The target, a polymerase nucleotidyl transferase domain-containing protein from Chromatiaceae: MSATLSIDPQQRELLLTLLRQWLPGTAVWAYGSRVNGTARPNSDLDLVAFAPPTRRQLLPAAREALDESNLPFLVDLHGWDELPARFHDNIRSNYVVLQAVGPPELQRQ

The starting binder, a nanobody of 113 residues: QVQLQESGGGLVQAGGSLRLSCAASGNRLGGRIKGWYRQAPGKEREFVAAIASYGLTDYADSVKGRFTISRDNAKNTVYLQMNSLKPEDTAVYYCASVSGTYWGQGTQVTVSS

Here is the predicted structure of the unmutated complex.
């Protein structure tokens, strides 16, 4: 259970299933209002994926899968390198890990 | 289909102000992080400003203190207030999703000396 991520347990379960399916092997963090305690029921869910260049083409399909899901809010998924620099500092200060795979170069090489 | 439409460009004297608008259509752009980018003749496109749905903003150093990005979530619109304009601000200004997937057609801003 992530006490700091403001989504229902069934929504979390669906989200994790979609992330595992569409972003396999890719670390994903949540940030923004659903992590900093300011979310409303219809707030966006902000996600960042640490997709190396070889997996970057997965992002559009993952976005589409999340958009077509039964989640009742918009999921705003970005690659880490797509975000402006101040967003990196903001995210590092307050995030929840949704999918925790190590960097590909550090996984069981 | 997702569309971004810029407006508000034009010709203005140095020291003047303009306000650009970016209207987003489509149900999947309302809360997305959006930004403004610009491209001057002969130069690469550069980041100007971005704003998240929860209010976080970022600016290029060259525009800090002069430009302000804002959003009206009810109108699904992002604004760029440009004050104290300089000739070097002359460029085509593009509204885009920060992912780079969706871009507007661009609006010309020309700052005369």
């Amino acid at each position: 259970m992530s006490a700091t991520l403001s989504i229902d347990p069934q929504q979390r379960e669906l989200l994790l299933t979609l992330l595992r399916q569409w972003l396999p092997g890719t670390a994903v963090w949540a940030y923004g209002s659903r992590v900093n305690g300011t979310a409303r029921p219809n707030s966006d869910l902000d996600l960042v994926a640490f997709a190396p260049p070889t997996r970057r083409q997965l992002l559009p399909a993952a976005r589409e899968a999340l958009d077509e899901s039964n989640l009742p809010f918009l999921v705003d998924l970005h690659g880490w390198d797509e975000l402006p620099a101040r967003f990196h500092d903001n995210i590092r200060s307050n995030y929840v890990v949704l999918q925790a795979v190590g960097p590909p170069e550090l996984q069981r090489q | 289909q997702v569309q971004l439409q810029e407006s508000g460009g034009g010709l203005v004297q140095a020291g003047g102000s303009l306000r650009l608008s970016c209207a987003a259509s489509g149900n999947r752009l309302g809360g997305r992080i959006k930004g403004w980018y610009r491209q001057a003749p002969g130069k690469e496109r550069e980041f100007v400003a971005a704003i998240a749905s929860y209010g976080l903003t970022d600016y290029a150093d060259s525009v800090k203190g002069r430009f302000t990005i804002s959003r009206d979530n009810a109108k699904n619109t992002v604004y760029l207030q440009m004050n104290s304009l300089k000739p070097e601000d002359t460029a085509v200004y593009y509204c885009a999703s920060v992912s780079g997937t969706y871009w507007g057609q661009g609006t010309q801003v020309t700052v005369s000396s």

Every structure and outcome described here came from a computational prediction, and none from an experiment. Residues are numbered sequentially along each chain, not by an antibody scheme.

The site combined an acidic stretch with a more hydrophobic one. From the binder's CDR1 loop, Arg28 formed salt bridges with target Glu64, Asp67 and Glu68, and Arg32 with target Asp67 and Asp76. Binder Ile33 lay against target His78 and Phe87. In CDR2, Ser53 and Tyr54 faced the region around target Tyr31 and Asp44, while binder Ala52, Leu56, Thr57 and Asp58 covered the segment from target Pro84 to Asn90. The binder's framework residue Phe47 met target Pro84, and Val98 of CDR3 met target His78. Each round edited the running best, initially the starting binder.

In the first round, introducing Val98Leu into the binder raised its predicted affinity for the target. The valine had rested on target His78, whereas the leucine reached target Pro84, and binder Asp58 and Ser99 gained contacts with target Phe87 and Arg63, respectively. A slightly longer aliphatic side chain probably suited this hydrophobic surface better. The edit was carried forward.

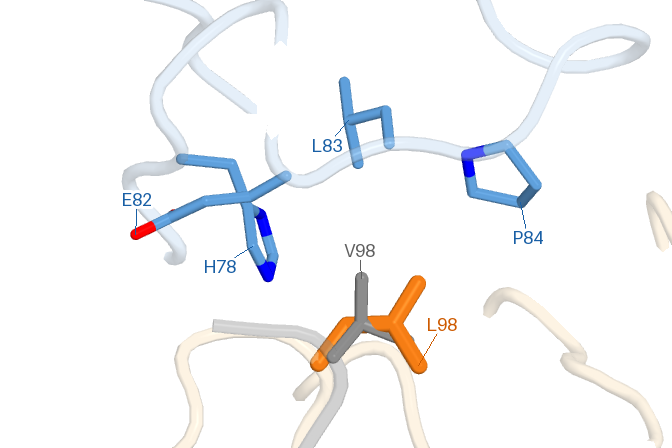
Val98Leu beside target His78 and Pro84, with the old side chain in gray, the new one in orange and target residues in blue. In every panel, a dashed line is a polar contact in that particular model; the text goes by what most predictions agree on, which may be fewer bonds.

Asp58Trp, in the second round, was likely a large setback. The aspartate had fitted against target Pro84, Arg86 and Phe87 and hydrogen-bonded to the backbone of target Ala85 and Arg86. With tryptophan, the binder could not be placed reliably. A carboxylate is well suited to accepting bonds from backbone amides, a role the bulky indole presumably could not fill. Asp58 stayed.

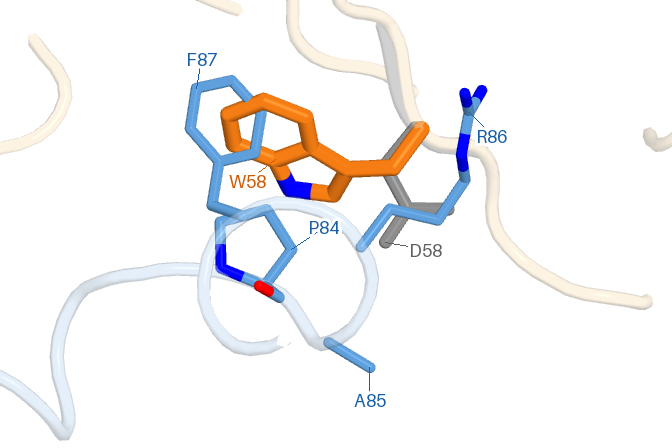
Asp58Trp, laid onto the earlier design's pose, with target Pro84 through Phe87.

In the third round, predicted binding strength for the Tyr54Phe variant was higher than for the running best. Removing the hydroxyl ended a hydrogen bond to target Asn90, but the ring stayed against target Tyr31 and Gly32 and now also met Asp46. The ring appeared to be the useful part, and the hydroxyl may not have repaid the cost of shedding its water. Phe54 was kept.

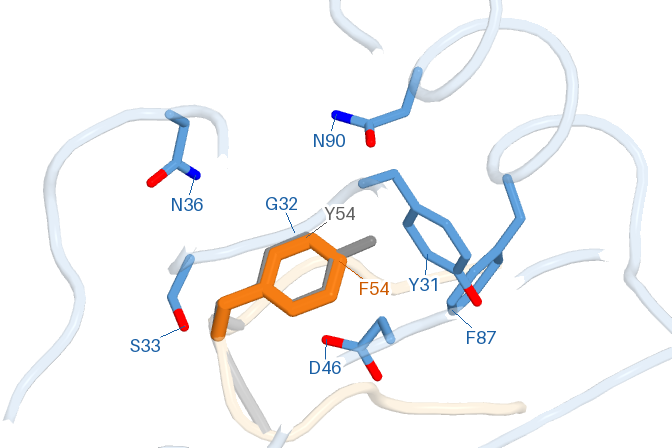
Tyr54Phe among target Tyr31, Gly32, Asp46 and Asn90.

Arg28Lys and Ser53Ala, paired in the fourth round, greatly weakened modelled binding. Binder Arg28 had formed a salt bridge with target Glu64 and leaned on Asp67; the lysine instead bonded to the backbone of target Asp67, Ser69 and Leu71. Binder Ala53, lacking the serine's hydroxyl, lost a hydrogen bond to target Asp44. Either change could have been responsible, and both were discarded.

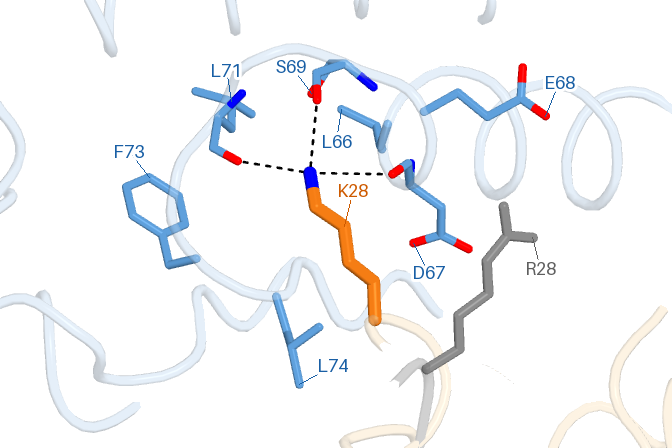
Arg28Lys near target Asp67, Ser69 and Leu71.

In the fifth round, introducing Asp58Gly and Leu98Gly sharply lowered predicted affinity. The edits removed both the carboxylate that held the backbone of target Ala85 and Arg86 and the leucine then lying on target Leu83 and Pro84. No dependable arrangement of the complex emerged. Lost contacts and added flexibility were both plausible causes, and the running best stood.

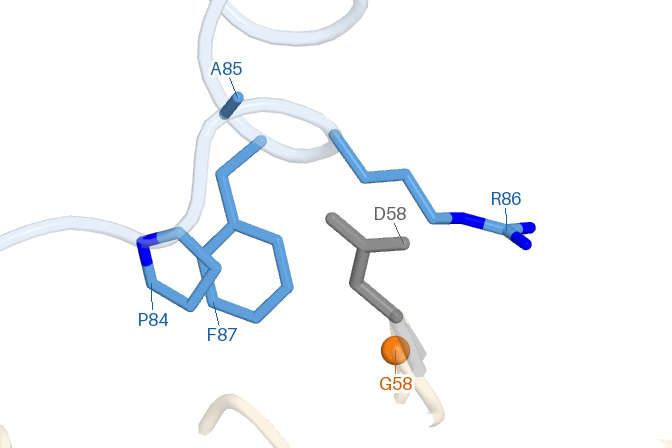
Asp58Gly with target Pro84, Ala85, Arg86 and Phe87.

Ile33Val, in the sixth round, was likely a setback. Valine preserved the contacts with target His78 and Phe87, but the hydrogen bond from this residue's backbone to target Asp76 disappeared. Binder Arg32 also left target Leu74 and came near the similarly charged target Arg63. The loop may have settled less favorably as a whole, though no single contact clearly explained the result. The edit was dropped.

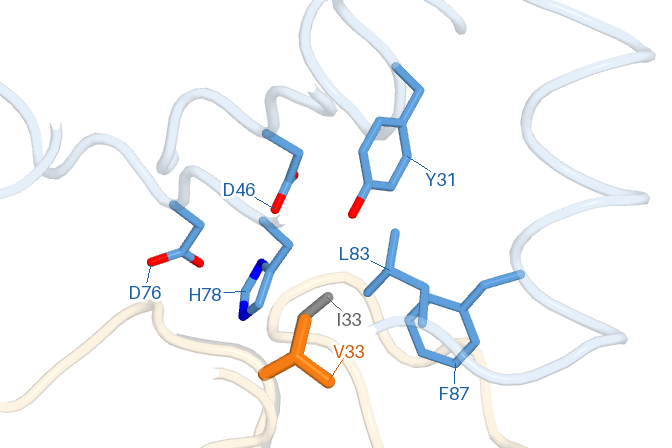
Ile33Val beside target Asp76, His78 and Phe87.

In the seventh round, computed binding strength for the Ala50Asp variant was far lower than for the running best. The alanine had only grazed target Pro84 and Phe87, and the variant had no trustworthy placement. A charge beside those nonpolar rings would probably have lost water without finding a partner. Ala50 was retained.

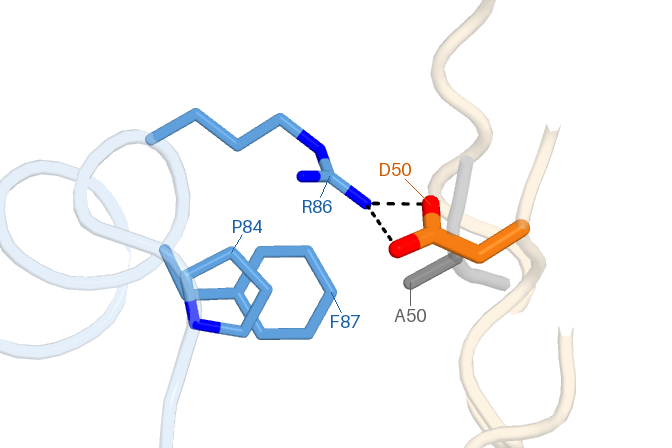
Ala50Asp near target Pro84, Arg86 and Phe87.

Ser53Glu, in the eighth round, left predicted binding essentially unchanged. The serine had hydrogen-bonded to target Asp44. The glutamate bonded to that residue's backbone and formed a salt bridge with target Arg40, while binder Arg32 and Phe54 added contacts nearby. It also brought its negative charge close to that of target Asp44, so repulsion may have cancelled the gains. The edit was not adopted.

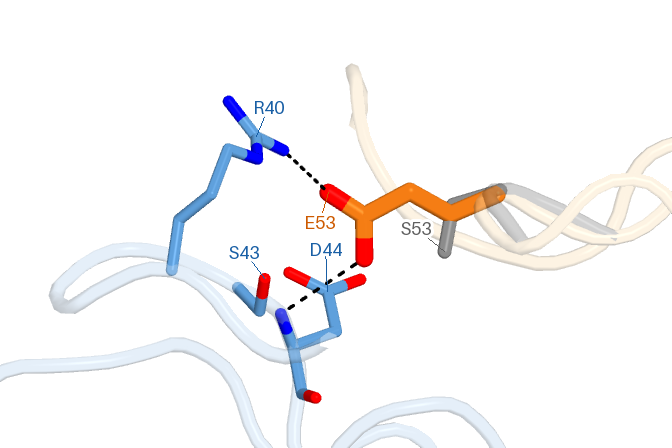
Ser53Glu with target Arg40, Ser43 and Asp44.

In the ninth round, introducing Ala52Trp lowered the expected affinity by a wide margin. The alanine's methyl group had sat directly against target Phe87, and with tryptophan there the binder's position became uncertain. The simplest inference was that the space was too tight for a large side chain. Ala52 remained.

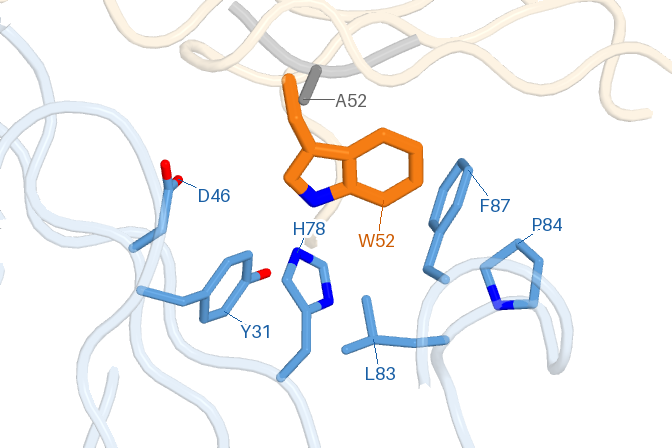
Ala52Trp among target Tyr31, His78, Leu83 and Phe87.

Gly31Arg with Ile33Ala, in the tenth round, was likely an improvement. Where the glycine had made almost no contact, binder Arg31 formed a salt bridge with target Asp44 and a hydrogen bond to the backbone of target Asn42. Binder Ala33 gave up the packing against target His78 and Phe87 but kept its backbone bond to Asp76.

The surroundings adjusted as well. Binder Arg32 gained a bond to the backbone of target Val75, binder Ala50 met target Phe87, and binder Arg28 traded its salt bridge with target Glu64 for contact with Leu74. Binder Ser53 lost its bond to target Asp44, and binder Leu98 left target Pro84. The new charge pair was a plausible source of the gain, but neither edit was tested alone. Both were carried forward.

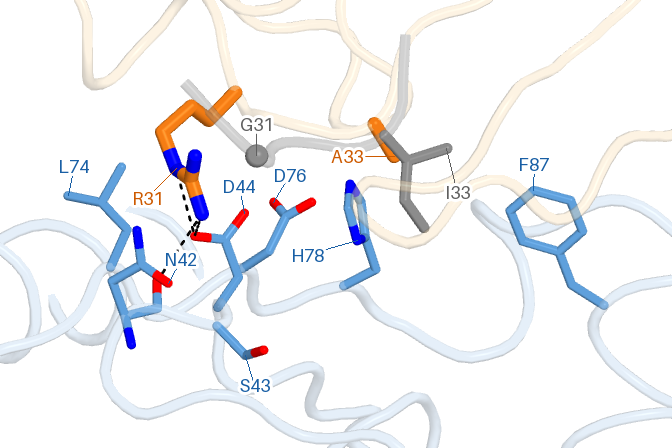
Gly31Arg and Ile33Ala with target Asn42, Asp44, Asp76 and His78.

In the eleventh round, predicted binding strength for the Leu98Asp variant fell far below that of the running best. The leucine had by then been resting on target Phe87. The aspartate instead touched target Arg63 and lay near the negative charge of target Asp76, which lost its salt bridge to binder Arg32. New hydrogen bonds from binder Ser99 to target His78 and Glu82 apparently could not offset the repulsion and lost packing. Leu98 stayed.

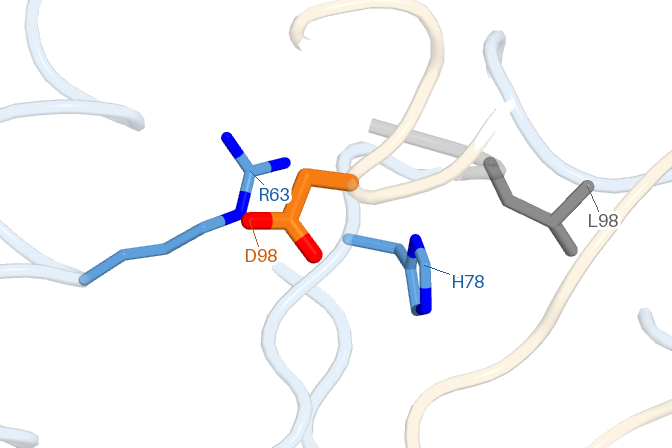
Leu98Asp near target Arg63 and His78, with the old binder laid onto the new pose.

Ala52Leu, in the twelfth round, greatly weakened modelled binding. Like the alanine, the leucine contacted target Phe87, but binder Leu56 and Thr57 lost their hold on target Arg86, and binder Asp58 lost its bond to the backbone of target Ala85. Binder Lys64 also came near the positive charge of target Arg86. The extra bulk seemed to pry CDR2 away, in keeping with the tryptophan result, and the edit was rejected.

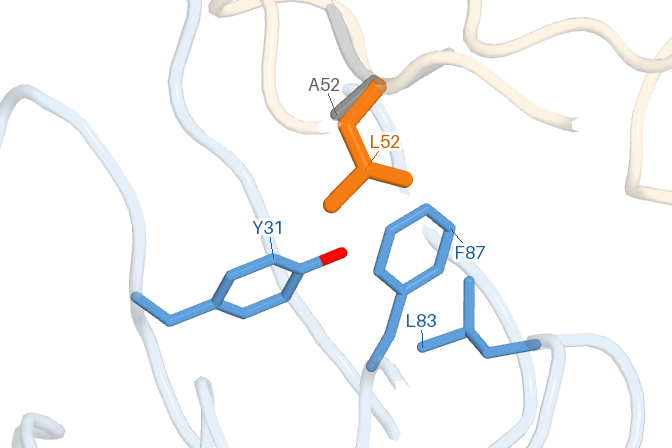
Ala52Leu beside target Tyr31, Leu83 and Phe87.

In the thirteenth round, introducing Arg31Val and Ala33Asn lowered predicted affinity. The valine lost the arginine's bonds to target Asn42 and Asp44. The asparagine kept the alanine's backbone bond and added hydrogen bonds to target Tyr31, Asp46, Asp76 and His78. Such bonds partly just replace bonds to water, and may not have made up for the missing salt bridge, although the two effects could not be separated. Neither edit was kept.

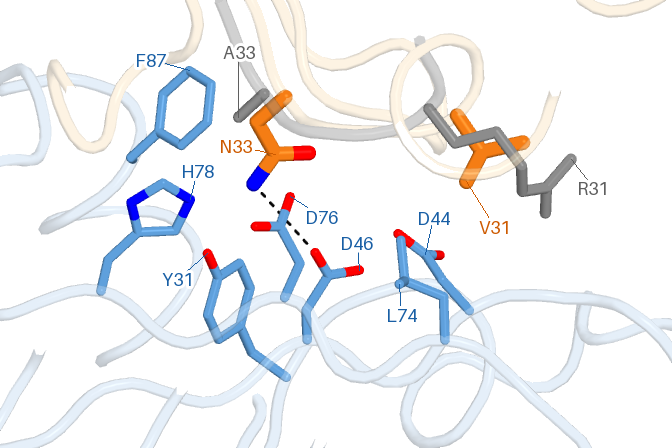
Arg31Val and Ala33Asn among target Tyr31, Asp44, Asp46, Asp76 and His78.

Arg31Tyr with Ile51Val, in the fourteenth round, was likely a setback. The tyrosine only brushed target Asp44 and made neither of the arginine's bonds, while binder residue 51 stayed at the fringe of target Phe87. Binder Arg32 lost its salt bridge with target Asp76, though binder Arg28 regained one with target Glu64. The contacts pointed toward the loss of Arg31 without proving it the cause. The pair was set aside.

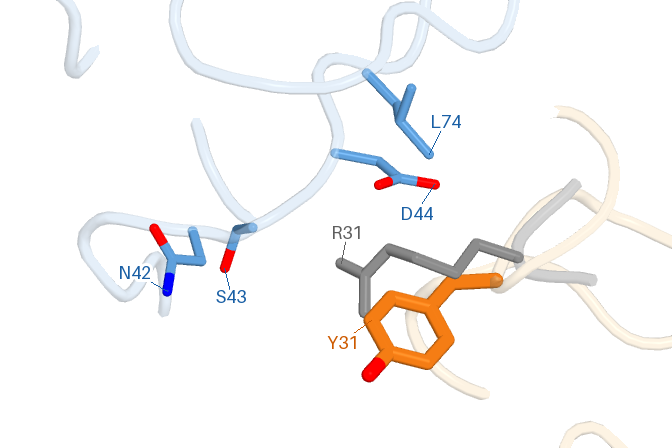
Arg31Tyr near target Asn42, Asp44 and Leu74.

In the fifteenth round, computed binding strength for the variant carrying Asp58Trp and Ser99Asn was far lower than for the running best. Binder Ser99 had only skirted target Arg63, His78 and Glu82, whereas binder Asp58 had gripped the backbone of target Ala85 and Arg86. The variant gave no reliable complex. Since Asp58Trp alone had done the same earlier, it was probably sufficient here. Both edits were dropped.

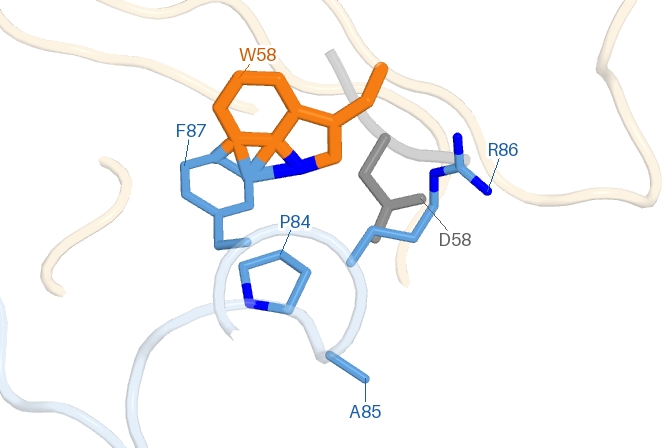
Asp58Trp beside target Pro84 through Phe87.

Ala50Gly and Ser99Gly, in the sixteenth round, weakened predicted binding. Without its methyl group, binder residue 50 scarcely reached target Phe87. Binder residue 99 remained marginal, and the backbone of binder Leu98 gained a bond to target His78. Lost packing or the greater freedom of glycine could have accounted for the decline. The running best was unchanged.

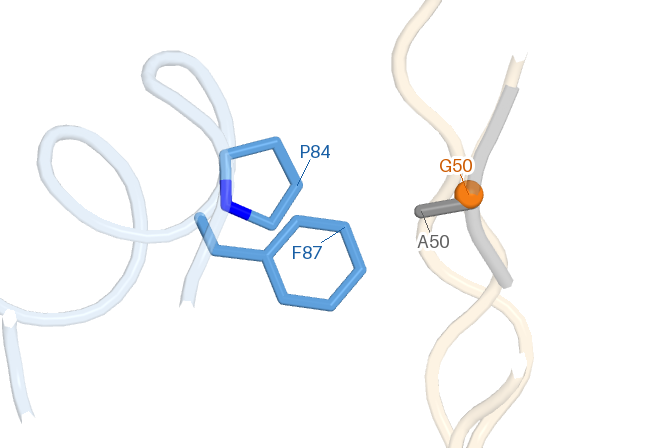
Ala50Gly with target Pro84 and Phe87.

In the seventeenth round, introducing Arg28Val kept the expected affinity about where it was. The valine still lay against target Leu74 but lost the arginine's contacts with target Asp67, and binder Arg32 lost its bond to the backbone of target Val75. A positive charge at position 28 thus seemed dispensable in this design. With nothing gained, Arg28 stayed.

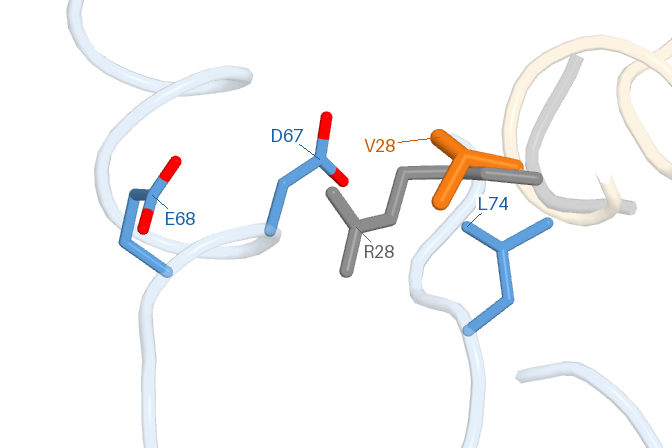
Arg28Val near target Asp67, Glu68 and Leu74.

Ala33Pro, in the eighteenth round, was likely a wash. Proline has no amide hydrogen, and the backbone bond to target Asp76 vanished, as did the packing of binder Arg32 against that residue. In exchange, the ring settled against target Asp76 and His78, which perhaps balanced the losses. Ala33 was retained.

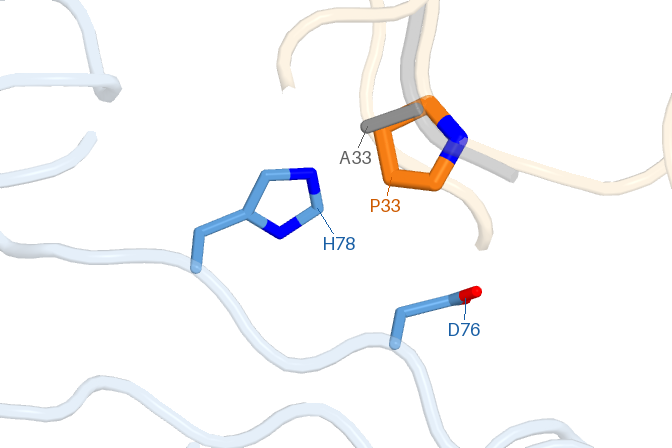
Ala33Pro beside target Asp76 and His78.

In the nineteenth round, predicted binding strength for the variant with Leu56Phe and Leu98Tyr was far lower than for the running best. Binder Leu56 had fitted against target Arg86, Phe87 and Asn90, and binder Leu98 against the same Phe87. The variant could not be positioned with any certainty. One or both aromatic rings may have crowded this surface, and neither edit was kept.

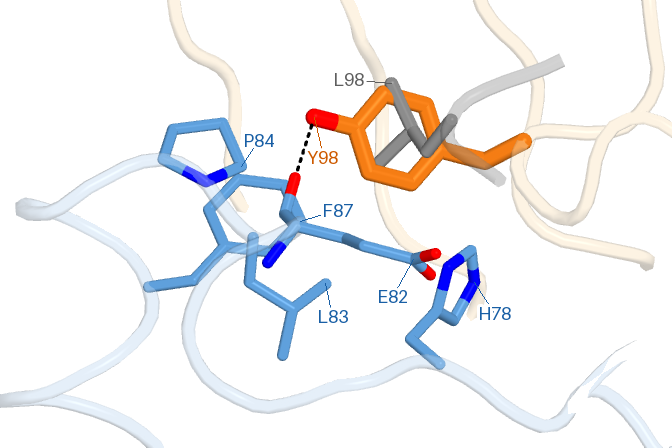
Leu98Tyr among target His78, Leu83, Pro84 and Phe87.

The best design overall was the one from the tenth round, carrying Gly31Arg, Ile33Ala, Tyr54Phe and Val98Leu. It was predicted to bind far better than the starting nanobody, and its interface was modelled with confidence.

Its sequence: QVQLQESGGGLVQAGGSLRLSCAASGNRLGRRAKGWYRQAPGKEREFVAAIASFGLTDYADSVKGRFTISRDNAKNTVYLQMNSLKPEDTAVYYCASLSGTYWGQGTQVTVSS

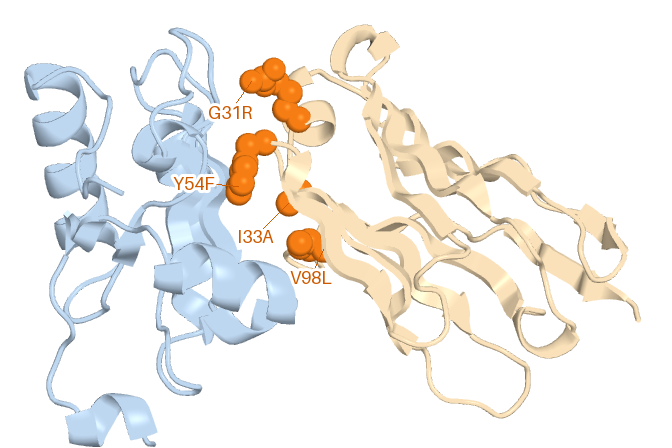
The whole final complex, with the target in pale blue, the binder in pale orange and the side chains that differ from the start as orange spheres.

Taken together, the predictions favored a close, uncrowded fit around target Pro84 to Phe87. On the binder this meant alanine at 50 and 52, leucine at 56 and 98, and an aspartate at 58 to bond with the target's backbone, supported by Phe47 and the backbone of Thr57. Against target Tyr31 and Gly32, they preferred phenylalanine to tyrosine at binder position 54.

On the acidic side, the favored design set binder Arg31 against target Asp44 and binder Arg32 against target Asp67 and Asp76, though the case for Arg31 rested on paired edits and Arg32 was never varied. There was some latitude nearby, since the binder tolerated valine at 28, proline at 33 and glutamate at 53.

The predictions argued against bulk at binder position 52, replacement of Asp58, negative charge at 50 or 98, and valine in place of isoleucine at 33. Paired edits also cautioned against giving up Arg31, combining Lys28 with Ala53, and putting glycines or larger aromatic rings around target Phe87.